A protein surface that mixes arginines, acidic side chains, an aromatic ring and bare glycine backbone poses a compound problem: its partner must cover the nonpolar parts without stranding charges or hydrogen-bonding groups away from water. The target here, a STAS-like domain-containing protein from Neisseriales, presents such a surface to a nanobody. All structures and effects below come from a predictive model, and real binding may differ.

Target: MKMISIAKDFTDTPAGRFGDYSGSKFRDSLLIPALQDNDTVTVDLSDVIGFGSSFLEEAFGGLIRGGFTEDELKKSLKITGGLSVYTSRIWQYISDAERRRRA

Starting nanobody: QVQLVESGGGLVQAGGSLRLSCAASGFTFEPYYEGWYRQAPGKEREFVAAIDVDTGDTYYADSVKGRFTISRDNAKNTVYLQMNSLKPEDTAVYYCAVKQAGKTKKAPLYHYWGQGTQVTVSS

A model of the two together, with the target as the first chain:
Amino acid sequence: MKMISIAKDFTDTPAGRFGDYSGSKFRDSLLIPALQDNDTVTVDLSDVIGFGSSFLEEAFGGLIRGGFTEDELKKSLKITGGLSVYTSRIWQYISDAERRRRA
Amino acid sequence: QVQLVESGGGLVQAGGSLRLSCAASGFTFEPYYEGWYRQAPGKEREFVAAIDVDTGDTYYADSVKGRFTISRDNAKNTVYLQMNSLKPEDTAVYYCAVKQAGKTKKAPLYHYWGQGTQVTVSS
Repeated sequence: MKMISIAKDFTDTPAGRFGDYSGSKFRDSLLIPALQDNDTVTVDLSDVIGFGSSFLEEAFGGLIRGGFTEDELKKSLKITGGLSVYTSRIWQYISDAERRRRA
Repeated sequence: QVQLVESGGGLVQAGGSLRLSCAASGFTFEPYYEGWYRQAPGKEREFVAAIDVDTGDTYYADSVKGRFTISRDNAKNTVYLQMNSLKPEDTAVYYCAVKQAGKTKKAPLYHYWGQGTQVTVSS
């Protein structure tokens, strides 16, 4: 099991799809490597000021574009902390990306 | 084999313009992002601009918004970076970059880089 704190391990002010402290940077530098090396990864959203849709969609929906499947992520990825609306958005973005890949 | 060939770099005075091109070849499946990064002497490579190949949406670093425009010619498999109102701070080697979708979690993302083209902005 692997724990990632976005605030502690990345930044407490994540923003956007590209650039420093972006969804693609978080996904590629922390999230994908953790998911490759561990059976379960928990991402803790605590202590982040807020999450924009661009950050969340690129980081988590971008896992599907990165070769993961929704069924794999349901088993291996856990989201904790922060507001529950962010957890709901994360899973919606994963589902939306899976649907677009299958189209 | 994948090849990315940048062109259009050079020396230009501040306030001037340059247009960079990146010709892409050798892909057996579609990339999903194409873009530009740059690296100035003594600094880390930084993001400049990207285009979503599927939707055409564009993204820019804050330092270049309003001055640089990324575009793509689908028929030529070529991405362009129009750089206007150039500043000495834009001096860097500019790299074309392509991201392709991963097929499995073991091979999640492929990032391809060109050799780079020098842009020098003199005051």

Residues are numbered sequentially along each chain, not by an antibody convention. At the outset, the nanobody's Y33, F47, A50 and Y59 gather around target F18, and its Y32 lies against target R65. Its CDR3 loop runs past target I32, Q36 and the G66–F68 segment. Every edit is to the nanobody, and each mutant is compared with the baseline, the best design up to that point.

The first mutant combines Y32→F, A50→T, G102→H and P108→Y, and is predicted to diminish binding. The model cannot place it reliably. In the baseline, G102 makes a backbone hydrogen bond to target R65, P108 rests on target I32, Q36 and G66, and A50 touches target F18. Larger residues may crowd these spots, but no single edit can be blamed.

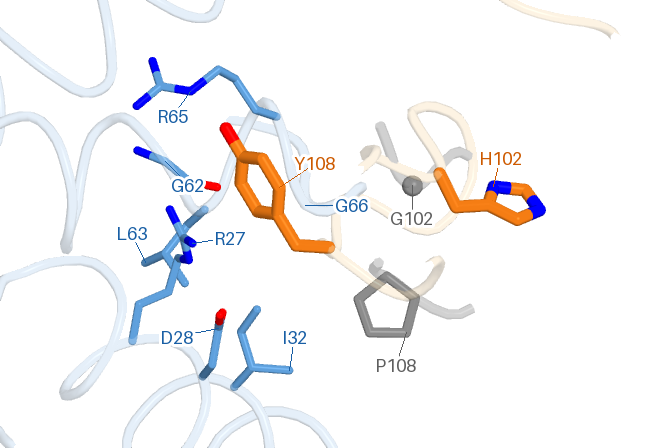
P108→Y and G102→H, laid onto the baseline pose near target I32, R65 and G66, with old side chains gray, new ones orange and target residues blue. Only one of the repeated predictions is pictured each time, with dashes for its possible hydrogen bonds; the text counts only contacts that most of the models share.

Y32→W with G102→P gives a large predicted loss, again without a dependable pose. Both positions meet target R65 in the baseline. Tryptophan needs more room than tyrosine, and proline stiffens the backbone and removes its NH, so either could be responsible.

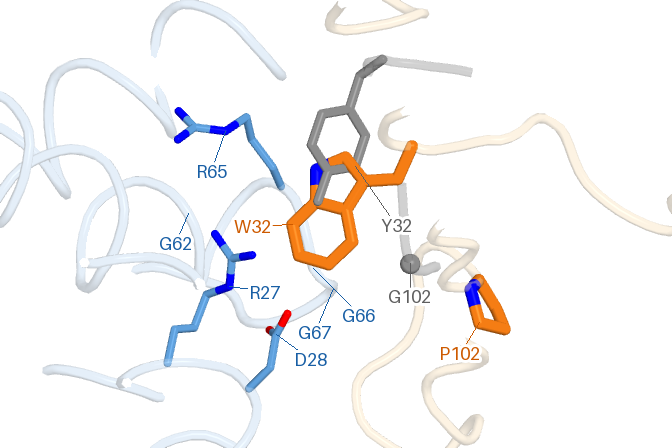
Y32→W and G102→P near target R65 and G66.

K99→Q, G102→P, L109→I and H111→Y together are predicted to boost binding, and become the baseline. Glutamine gives up a salt bridge to target D28 but also removes a positive charge beside target R27. I109 lies against target R27, R65 and G66, P102 rests on target G66, and Y111 only grazes target R27 and D28. Elsewhere, nanobody P31, Y32 and D54 engage target R102. The credit is shared, though proline at 102 is evidently tolerable, which casts suspicion on the tryptophan in the previous mutant.

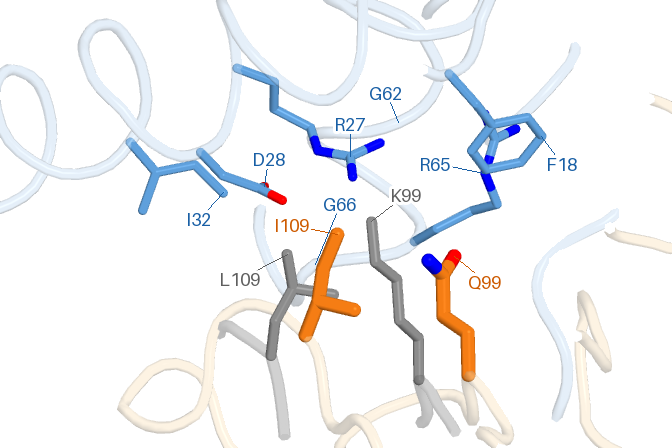
L109→I and K99→Q near target R27, D28, R65 and G66.

P108→I, in CDR3, is expected to hurt. Proline leans on target I32, whereas isoleucine merely brushes target Q36 and G66. The contacts with target R102 lapse and polar ones form elsewhere, suggesting that the branched side chain shifts the fit instead of adding useful nonpolar contact.

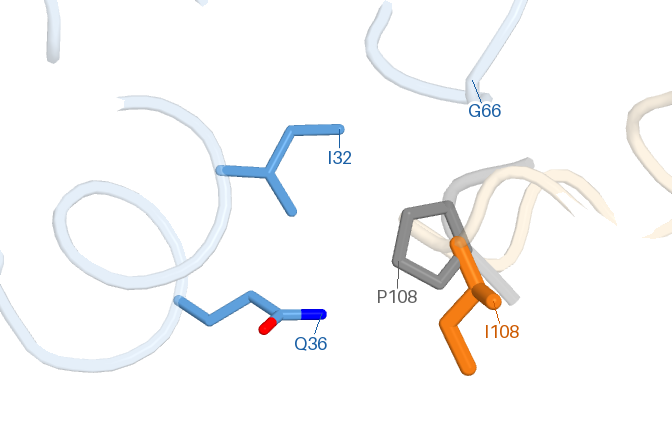
P108→I beside target I32, Q36 and G66.

For Y33→L, in CDR1, the predicted loss is large, and no reliable complex emerges. Tyrosine lies against target F18 and E58 and hydrogen-bonds to the latter. Leucine keeps the hydrophobicity but offers neither a flat ring nor a hydroxyl, a pairing that this spot appears to need.

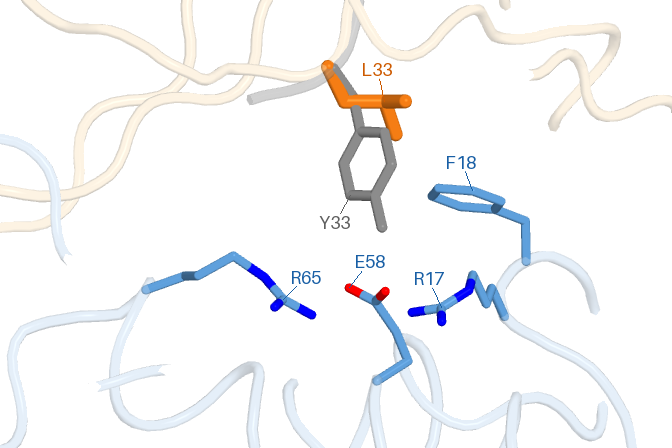
Y33→L, laid onto the baseline pose near target F18 and E58.

Y32→W, Y33→K, A101→L and I109→N are jointly predicted to diminish binding sharply. The pose is uncertain. Lysine could in principle pair with target E58, but it forfeits the ring against target F18. The mutant also alters Y32 and I109, both in contact with target R65, and enlarges A101 nearby, so the causes cannot be separated.

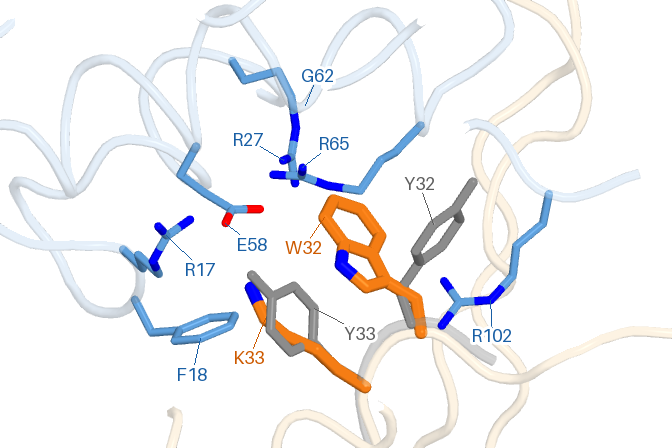
Y32→W and Y33→K, laid onto the baseline pose near target F18, E58, R65 and R102.

A mutant carrying A50→F, Y59→N, K103→L and I109→N shows a large predicted loss and no settled placement. K103 has no lasting contact to lose. The other edits add bulk beside target F18, remove a ring from target R17 and F18, and put a polar amide where isoleucine covers target R27, R65 and G66. Any of these might be costly.

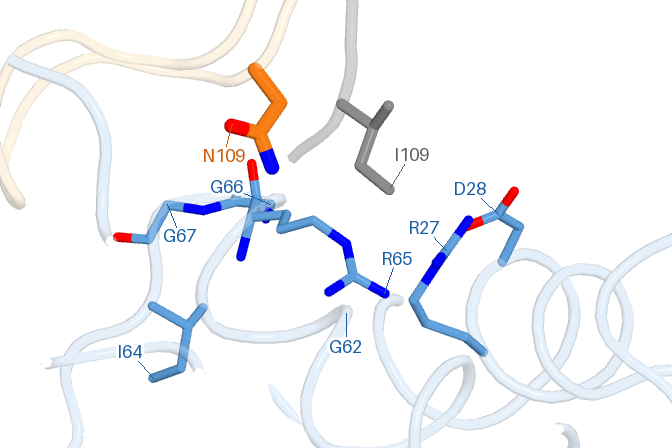
I109→N, laid onto the baseline pose near target R27, R65 and G66.

P108→G is expected to help, and is carried forward. The contact with target I32 gives way to a backbone hydrogen bond with target G66. Nanobody K106 gains a backbone bond to target G67, and Y111 now hydrogen-bonds to target R27 and D28. Isoleucine also restores the NH that proline lacks, so glycine's advantage probably lies in its small size and flexibility, which let the two main chains meet. The target R102 contacts lapse here too, so their loss alone is unlikely to explain the isoleucine result.

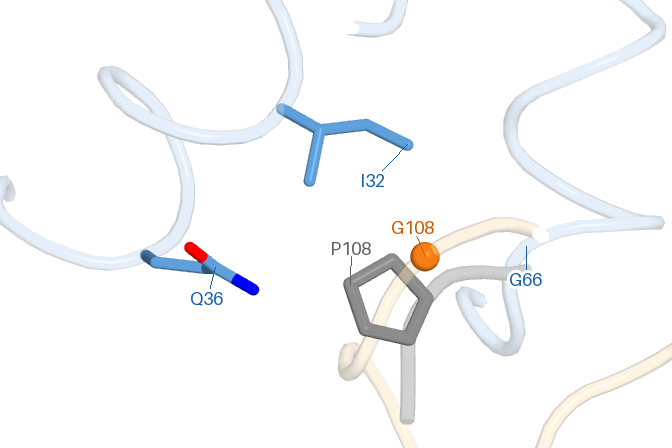
P108→G beside target I32, Q36 and G66.

Pairing A107→L with Y111→E is predicted to diminish binding greatly, and leaves the pose in doubt. Glutamate replaces a tyrosine that bonds to target R27 and D28, and repulsion from the aspartate may outweigh attraction to the arginine. Leucine also adds bulk where alanine just skims target Q36 and G66.

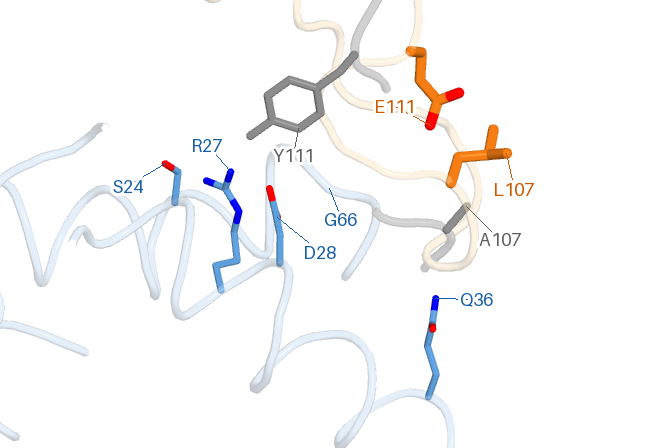
Y111→E and A107→L near target R27, D28, Q36 and G66.

Y32→D brings a large predicted loss, with no trustworthy pose. An acid near target R65 might seem a natural match, but tyrosine provides a broad face for the arginine to lie against. The short, strongly hydrated aspartate presumably cannot replace it.

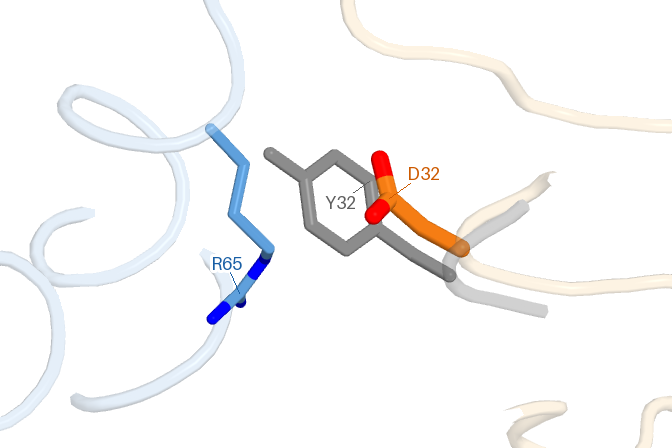
Y32→D beside target R65.

Together, Y32→H, P102→L, K106→R and Y111→F are expected to hurt badly. H32 still meets target R65, but L102 leaves target G66. R106 touches target Q36 while losing lysine's backbone bonds, its contact with target F68 and its salt bridge to target E72. F111, lacking a hydroxyl, makes no hydrogen bond to target R27 or D28. These conservative-looking swaps at 106 and 111 shed polar contacts, which plausibly contributes.

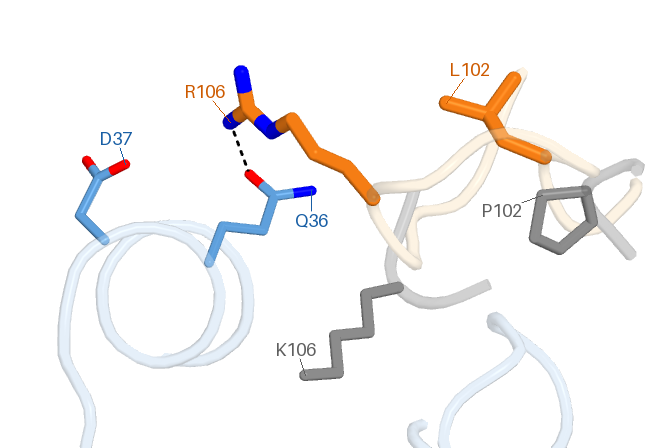
K106→R and P102→L near target Q36 and D37, with the old nanobody laid onto the new pose.

T104→S with A107→P yields a predicted gain and becomes the baseline. Position 104 has no persistent contact before or after. P107 settles against target G67 and F68 and hydrogen-bonds through its backbone to target Q36, while K106 gives up its own backbone bonds and P102 leaves target G66. Nanobody F29, E30 and P31 also engage target R102. Proline, which can fix a loop's shape, is the likelier contributor, although it is not tested alone.

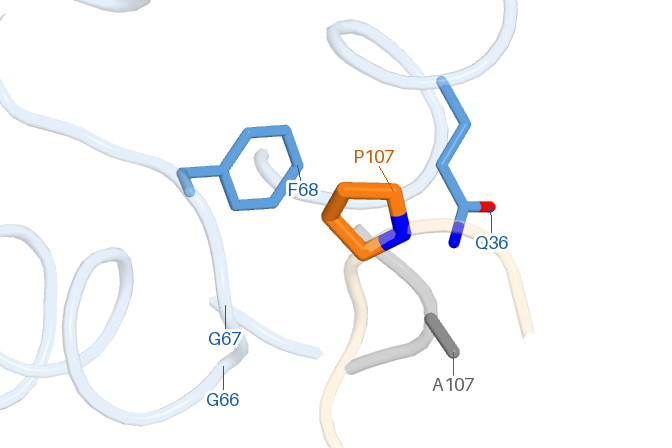
A107→P beside target Q36, G67 and F68.

The combination A50→L, K103→V, K106→M and P107→S is predicted to diminish binding. L50 still touches target F18, but V103 loses a marginal contact, M106 draws back from target Q36, and S107 keeps none of proline's contacts. The backbone bond from G108 to target G66 also disappears, consistent with a loosened CDR3.

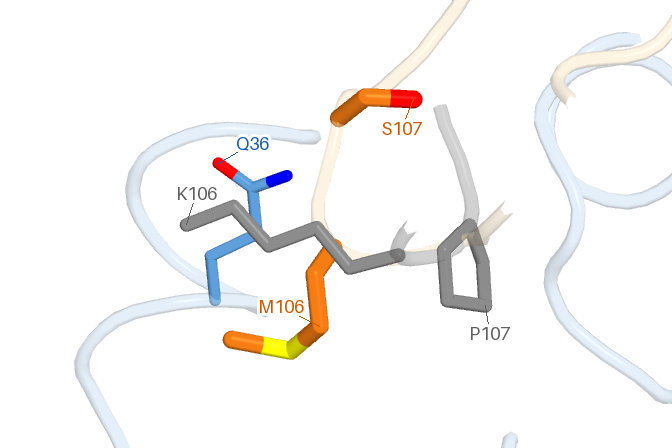
P107→S and K106→M near target Q36, with the old nanobody laid onto the new pose.

With A50→E, K103→W, P107→S and I109→H, the predicted loss is large, and the model finds no convincing arrangement. Besides removing the proline and enlarging residue 103, the mutant puts a charge beside target F18 and a polar ring where isoleucine meets target R27, I32 and G66. Burying either could be unfavorable.

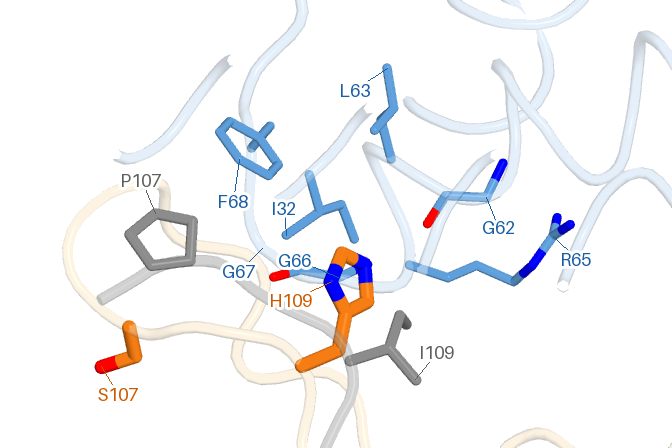
I109→H and P107→S, laid onto the baseline pose near target I32 and G66–F68.

I109→F by itself is expected to hurt severely. Phenylalanine keeps isoleucine's partners and adds target R65, so the local contacts do not explain the result. Nanobody F29, E30 and P31 lose hold of target R102, hinting that the larger ring displaces the nanobody.

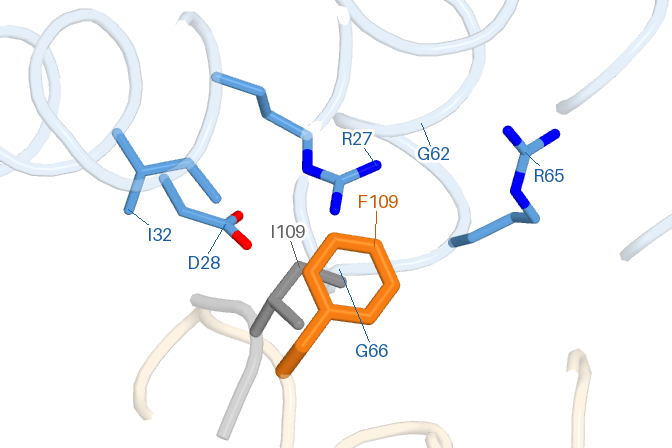
I109→F among target R27, I32, R65 and G66.

D54→Q and K106→N produce a large predicted loss. Neutral glutamine in CDR2 cannot keep the salt bridge to target R102, and the shorter asparagine no longer reaches target Q36. Nanobody F29, E30 and P31 again release target R102. The aspartate may help hold that arginine in place, though the edits are not separated.

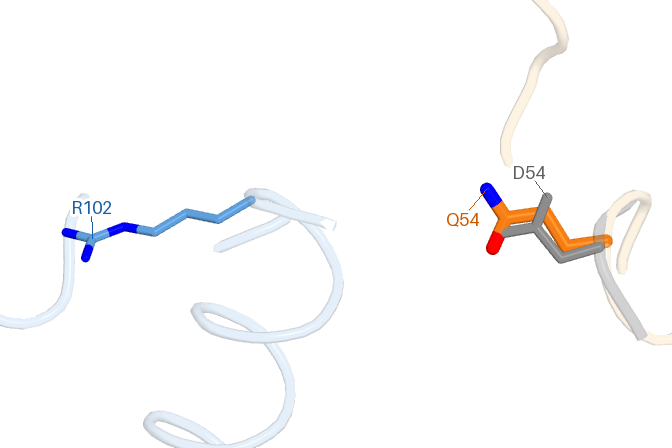
D54→Q beside target R102.

The best design overall carries K99→Q, G102→P, T104→S, A107→P, P108→G, L109→I and H111→Y, all in CDR3. It shows a large predicted gain over the starting nanobody, with a confidently modelled interface.

Final nanobody: QVQLVESGGGLVQAGGSLRLSCAASGFTFEPYYEGWYRQAPGKEREFVAAIDVDTGDTYYADSVKGRFTISRDNAKNTVYLQMNSLKPEDTAVYYCAVQQAPKSKKPGIYYYWGQGTQVTVSS

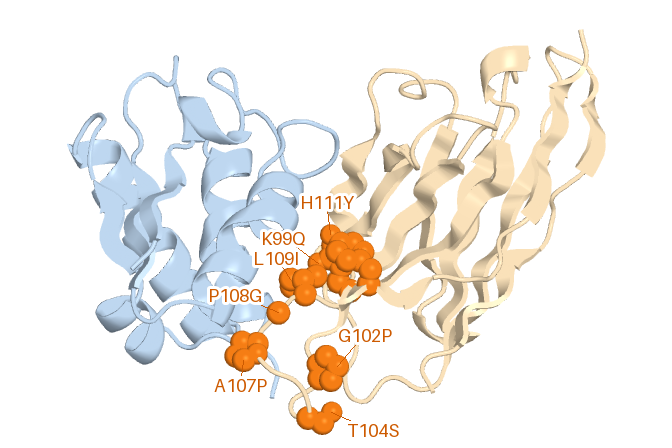
The whole final complex, with the target pale blue, the nanobody pale orange and side chains that differ from the start as orange spheres.

For this target, the predictions favor tyrosine at nanobody position 32, against target R65 and R102, and at 33, with its ring on target F18 and its hydroxyl at target E58. They favor glycine at 108, for a backbone bond to target G66, and a compact aliphatic residue at 109, against target R27, I32 and G66. On less direct evidence, they favor proline at 107 against target G67 and F68, tyrosine at 111 for target D28, aspartate at 54 for target R102, and keeping F47, A50 and Y59 around target F18. They argue against trading the CDR1 rings for an aliphatic or charged group, and against adding bulk at 108 or 109, even when it touches more of the target.